An aspartate on a loop, just past the end of a strand, is the most distinctive residue of this site on bacterial coenzyme PQQ synthesis protein D (PqqD). Beside it, the strand and a helix present a largely hydrophobic surface to a 123-residue nanobody. All structures and all effects on binding are computed, not measured.

Target sequence: MRKPKAKVVSGNYMDKIPHIAENHEWRELDDGIVEVDMPHKGFYAKIAQKFFHKPAVSHIKLDKYGSVVWKNIDGERTIYDIVGKMNETFPEEESDMLKRVITFFSTLEMNKFVVLK

Starting binder: QVQLQESGGGLVQAGGSLRLSCAASGQTFGIQIMGWFRQAPGKEREFVALIFPKIGMMYYADSVQGRFTISRDNAETTVYLQMNSLKPEDTAVYYCAATRGGPTTAAEEYDYWGQGTQVTVSS

Numbering is sequential along each chain, not by an antibody scheme, and residues are the binder's unless marked as the target's. The aspartate, target D63, forms a salt bridge with framework R72, while CDR2 supplies most other starting contacts. Each candidate is made from the current lead, initially the starting binder.

The first candidate carries T104->I, at a CDR3 threonine that grazes target I47. It is predicted to underperform the current lead by a wide margin. No reliable bound arrangement emerges, and so slight an original contact does not explain the loss.

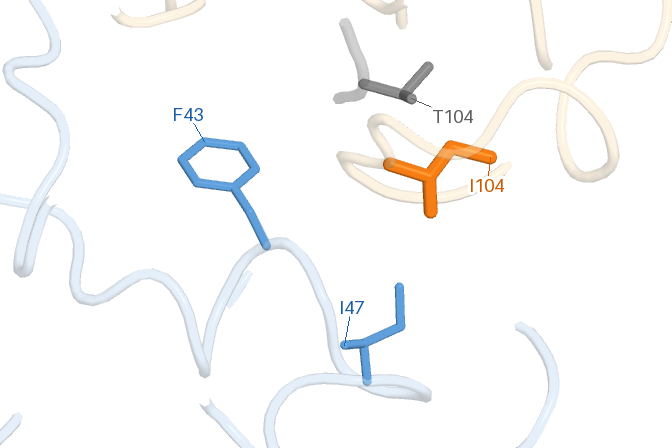
T104->I is shown near target F43 and I47, with the old side chain gray, the new one orange and target residues blue. The close-ups each come from a single predicted structure, whose polar contacts are dashed; the text counts only contacts that most of the models share.

The next change is M57->E + E109->I. M57 in CDR2 rests against target I60, L62, L108 and F113, while E109 in CDR3 skims target I47. The predicted outcome is a steep decline, with the binder's placement uncertain. Burying a carboxylate among hydrophobic side chains is a likely cost, though E109->I may contribute.

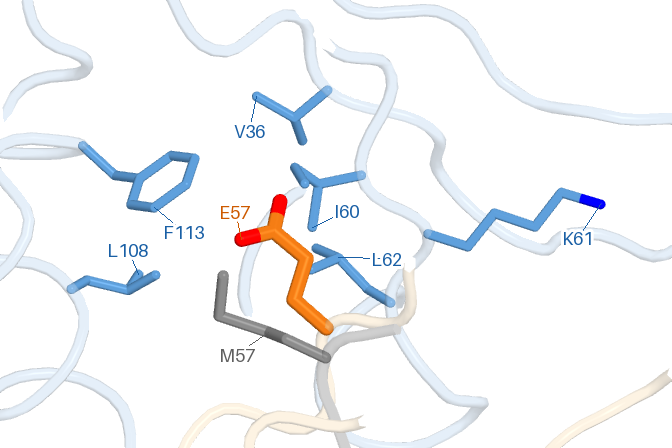
M57->E is overlaid on the earlier design's pose, near target I60, L62, L108 and F113.

F52->Y + G56->Q alters a ring lying against target T107 and a glycine that hydrogen-bonds, backbone to backbone, with target D63. Predicted binding is much weaker, and no dependable complex results. The hydroxyl may crowd the helix, or the loop may need glycine's conformational freedom.

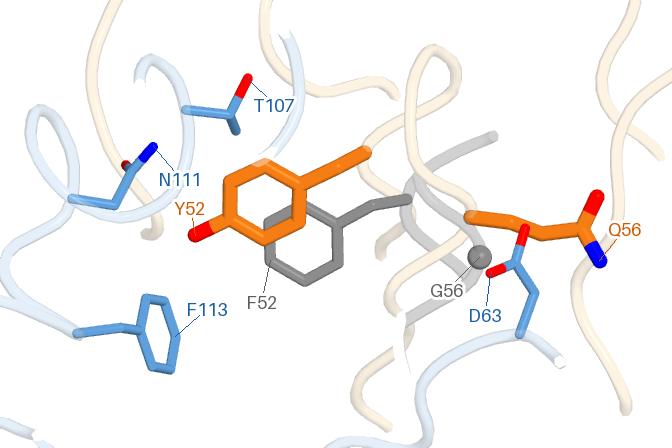
F52->Y + G56->Q is shown with target D63, T107, N111 and F113.

F52->N alone replaces the ring on target T107 with a small amide. This binder is predicted to fall far short of the current lead and cannot be placed with confidence. Asparagine probably lacks the broad nonpolar face needed to cover this part of the helix.

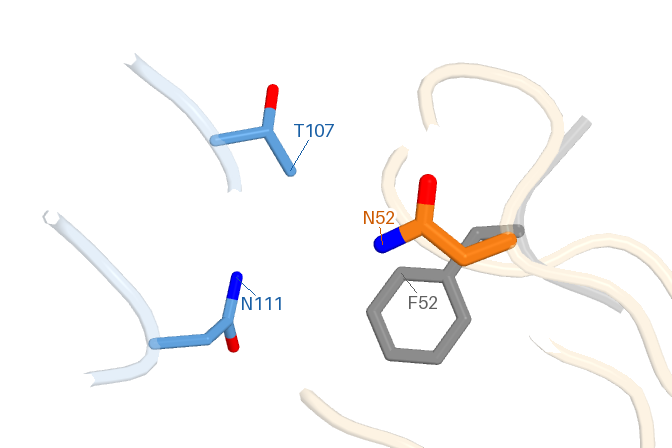
F52->N is shown with target T107 and N111.

F52->E + G56->M again changes the residues that meet target T107 and D63. The computed outcome is a large decline, leaving no trustworthy contacts to inspect. Exchanging the ring for a charge and giving the glycine a side chain are both plausible causes.

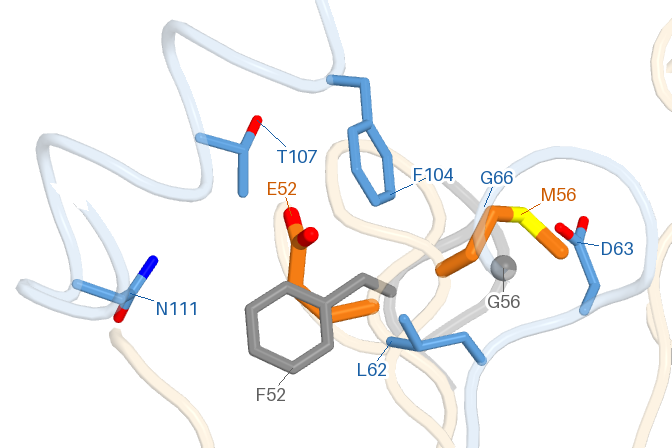
F52->E + G56->M is overlaid on the earlier design's pose, near target D63, F104, T107 and N111.

M57->Y puts an aromatic ring where methionine nestles among target I60, L62, L108 and F113. Modelled binding is far weaker, with no well-defined complex. The hollow seems to suit a flexible, nonpolar chain better than a rigid ring with a polar tip.

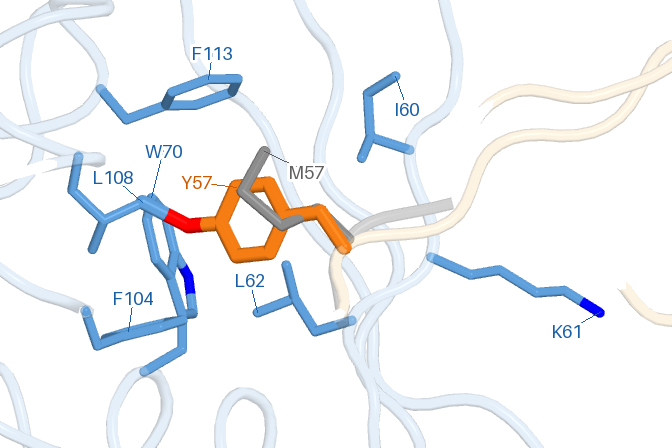
M57->Y is shown among target I60, L62, F104, L108 and F113.

Y59->R + E109->L replaces a tyrosine lying along target S58 and I60, and the glutamate near target I47. The candidate is expected to underperform the current lead. The binder shifts: R59 keeps the tyrosine's partners, L109 makes no lasting contact, and Q32 gains a hydrogen bond to target N111. These contacts do not readily explain the decline.

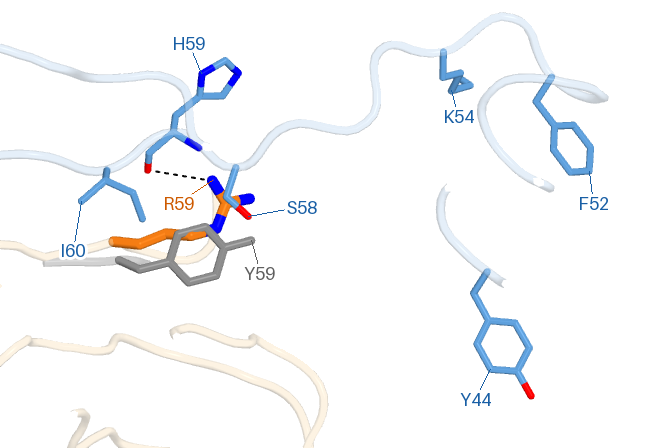
Y59->R is shown with target residues including S58, H59 and I60.

Another candidate carries M58->W + P103->L. M58 pairs its backbone with that of target K61 and leans on target K61 and D63, while P103 in CDR3 just reaches target N111. The predicted outcome is an improvement, and this becomes the current lead. In a shifted pose, W58 keeps methionine's contacts and adds target L62. L103 meets target M38 and I60 and makes a backbone hydrogen bond to target N111, which F52 now also touches. Broader nonpolar contact probably helps, but neither mutation can be credited alone.

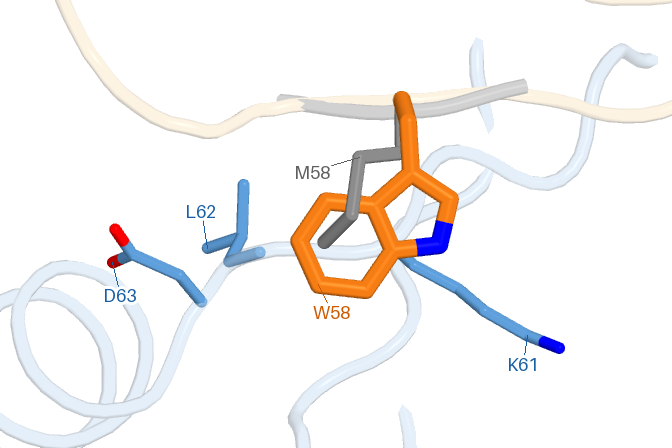
M58->W is shown with target K61, L62 and D63.

G56->T + Y59->F changes the glycine bonded to target D63 and removes the hydroxyl from the ring on target S58, H59 and I60. Predicted binding is much weaker. Those contacts all persist, and T56 also presses against target D63, so the cause is unclear. Backbone strain at position 56 would fit the poor showing of every candidate that replaces this glycine, although each carries a second mutation.

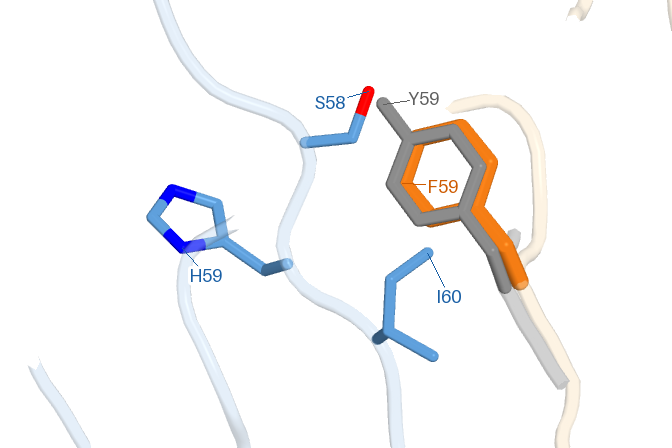
Y59->F is shown with target S58, H59 and I60.

Y59->T shortens the side chain that spans target S58, H59 and I60. This binder is predicted to outbind the current lead by a wide margin and takes its place. T59 stays against target I60 and hydrogen-bonds to the backbone of target H59. A hydroxyl held close to the main chain probably fastens the binder to the strand in a way that tyrosine, phenylalanine and arginine cannot.

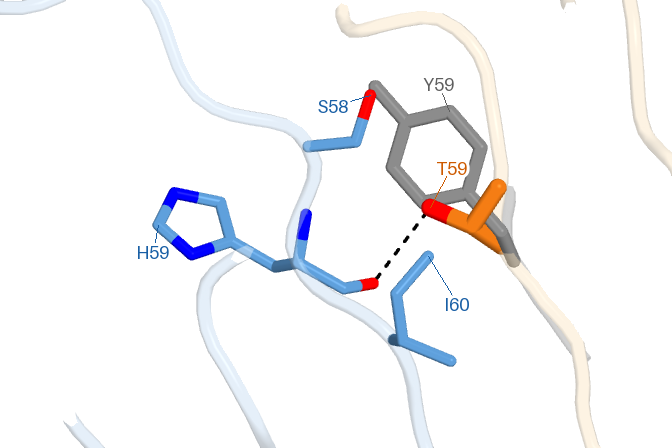
Y59->T is shown with target S58, H59 and I60.

I55->N + M57->W alters the isoleucine on target T103, F104 and T107, and the methionine among target I60, L62, L108 and F113. The computed outcome is a sharp decline. N55 hydrogen-bonds to target T107 but leaves target T103, and W57 trades target I60 and F113 for target D63, F104 and T107. G56 loses its bond to target D63, and W58 its contact with target L62. The indole may be too bulky for the hollow, and the amide too polar for the helix face.

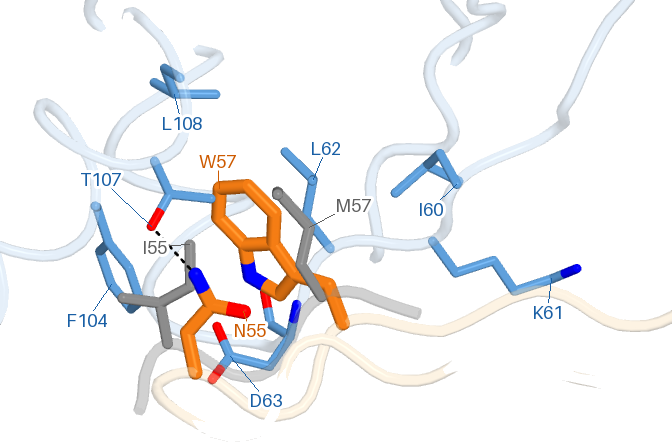
I55->N + M57->W is shown with target I60, L62, D63, F104, T107 and L108.

Q32->N + W58->M shortens a CDR1 glutamine resting on target M110 and reverts the tryptophan that covers target K61, L62 and D63. Expected binding is weaker. N32 scarcely reaches target M110, M58 retains only its backbone bond to target K61, and G56 no longer bonds to target D63. Reduced packing at either mutated position could be responsible.

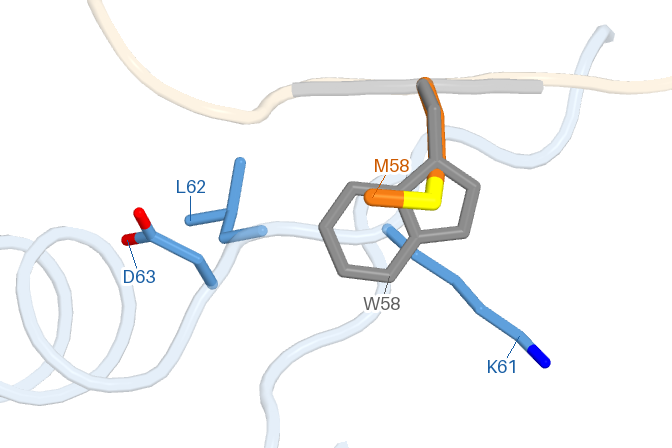
W58->M is shown with target K61, L62 and D63.

G102->S adds a small polar side chain where CDR3 brushes target M110 and N111. This binder is predicted to roughly match the current lead and is not carried forward. Serine's contact is just as marginal, which probably accounts for the similarity.

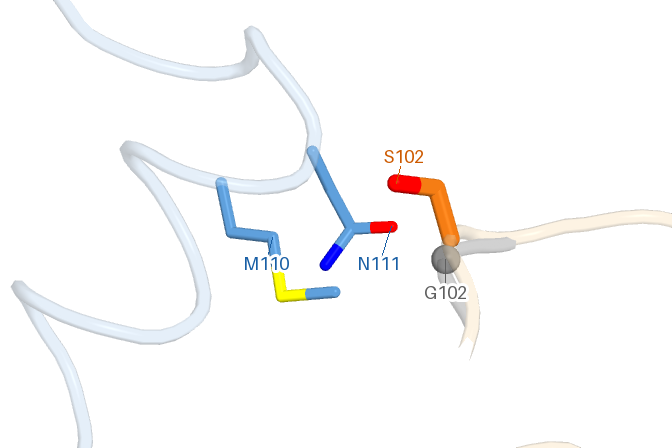
G102->S is shown with target M110 and N111.

W58->Y substitutes a smaller ring for the indole over target K61, L62 and D63. The modelled outcome is essentially no change, and tryptophan stays. Tyrosine keeps only the backbone bond and packing with target K61, suggesting that the other two contacts are dispensable.

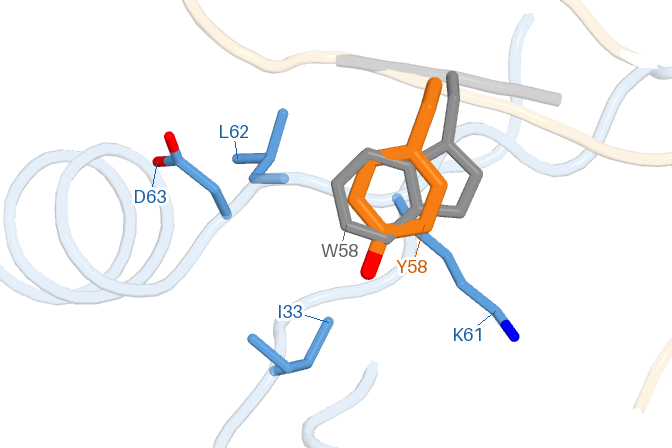
W58->Y is shown with target I33, K61, L62 and D63.

W58->R replaces the same indole, on target K61, L62 and D63, with a long charged chain. Predicted binding is about the same, so the current lead stands. Arginine preserves both interactions with target K61 and hydrogen-bonds to the backbone of target L62, perhaps offsetting the loss of the bond between G56 and target D63.

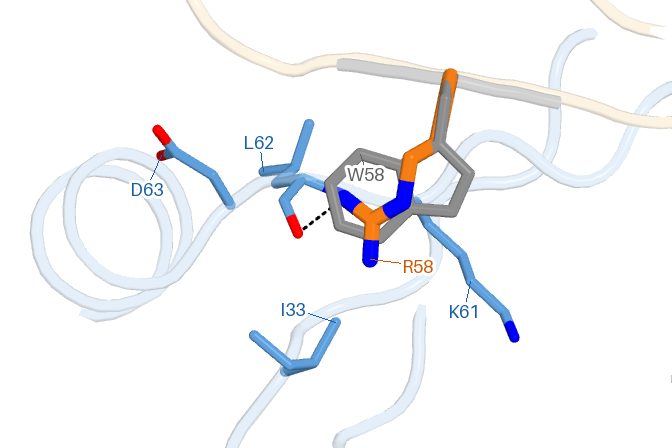
W58->R is shown with target I33, K61, L62 and D63.

I55->V + G102->V trims the isoleucine on target T103, F104 and T107 and enlarges the glycine that skirts target M110 and N111. The candidate is predicted to outbind the current lead and replaces it. V55 keeps all three helix contacts, while V102 settles against target M110 and N111. M57 gains target F104, and Q32 leaves target M110. Valine may fill space at position 102 that glycine and serine leave open, but the two mutations are not tested separately.

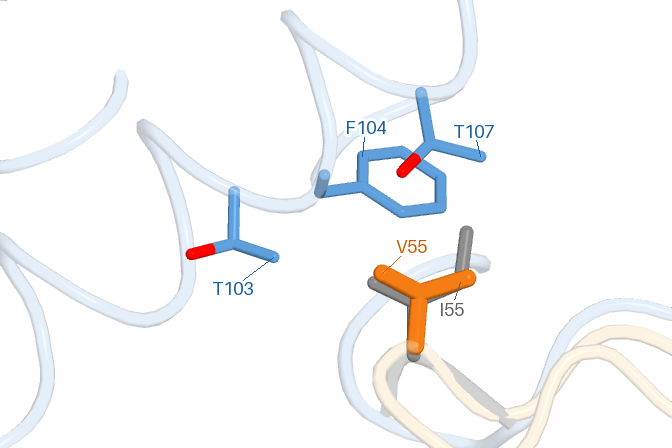
I55->V is shown with target T103, F104 and T107.

The best design overall carries I55->V + M58->W + Y59->T + G102->V + P103->L. It is predicted to bind far better than the starting binder, and its interface is modelled with confidence.

Final binder: QVQLQESGGGLVQAGGSLRLSCAASGQTFGIQIMGWFRQAPGKEREFVALIFPKVGMWTYADSVQGRFTISRDNAETTVYLQMNSLKPEDTAVYYCAATRGVLTTAAEEYDYWGQGTQVTVSS

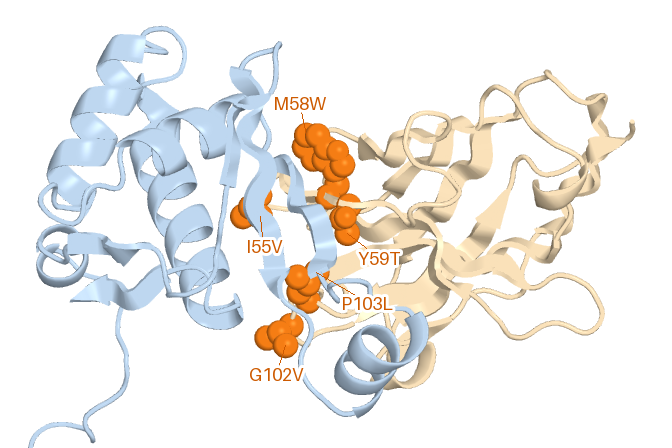
The final complex shows the target in pale blue and the binder in pale orange, with side chains that differ from the start as orange spheres.

The predictions favor a binder that hydrogen-bonds along the target's backbone and covers the adjacent hydrophobic surface. Along the strand and loop, they favor threonine at 59 for target H59, glycine at 56 for target D63, and a large side chain at 58 lying against target K61, where tryptophan, tyrosine and arginine serve about equally. R72 keeps its salt bridge to target D63, though its contribution is untested.

On the hydrophobic surface, they favor flexible methionine at 57 among target I60, L62, F104 and F113, phenylalanine at 52 against target T107, and a branched nonpolar residue at 55. Valine at 102 and leucine at 103, each adopted as part of a pair, extend CDR3 over target M110, N111, M38 and I60. The predictions argue against charged or aromatic residues at 57, polar replacements at 52 and isoleucine at 104, and, less certainly, against asparagine at 55 or any side chain at 56.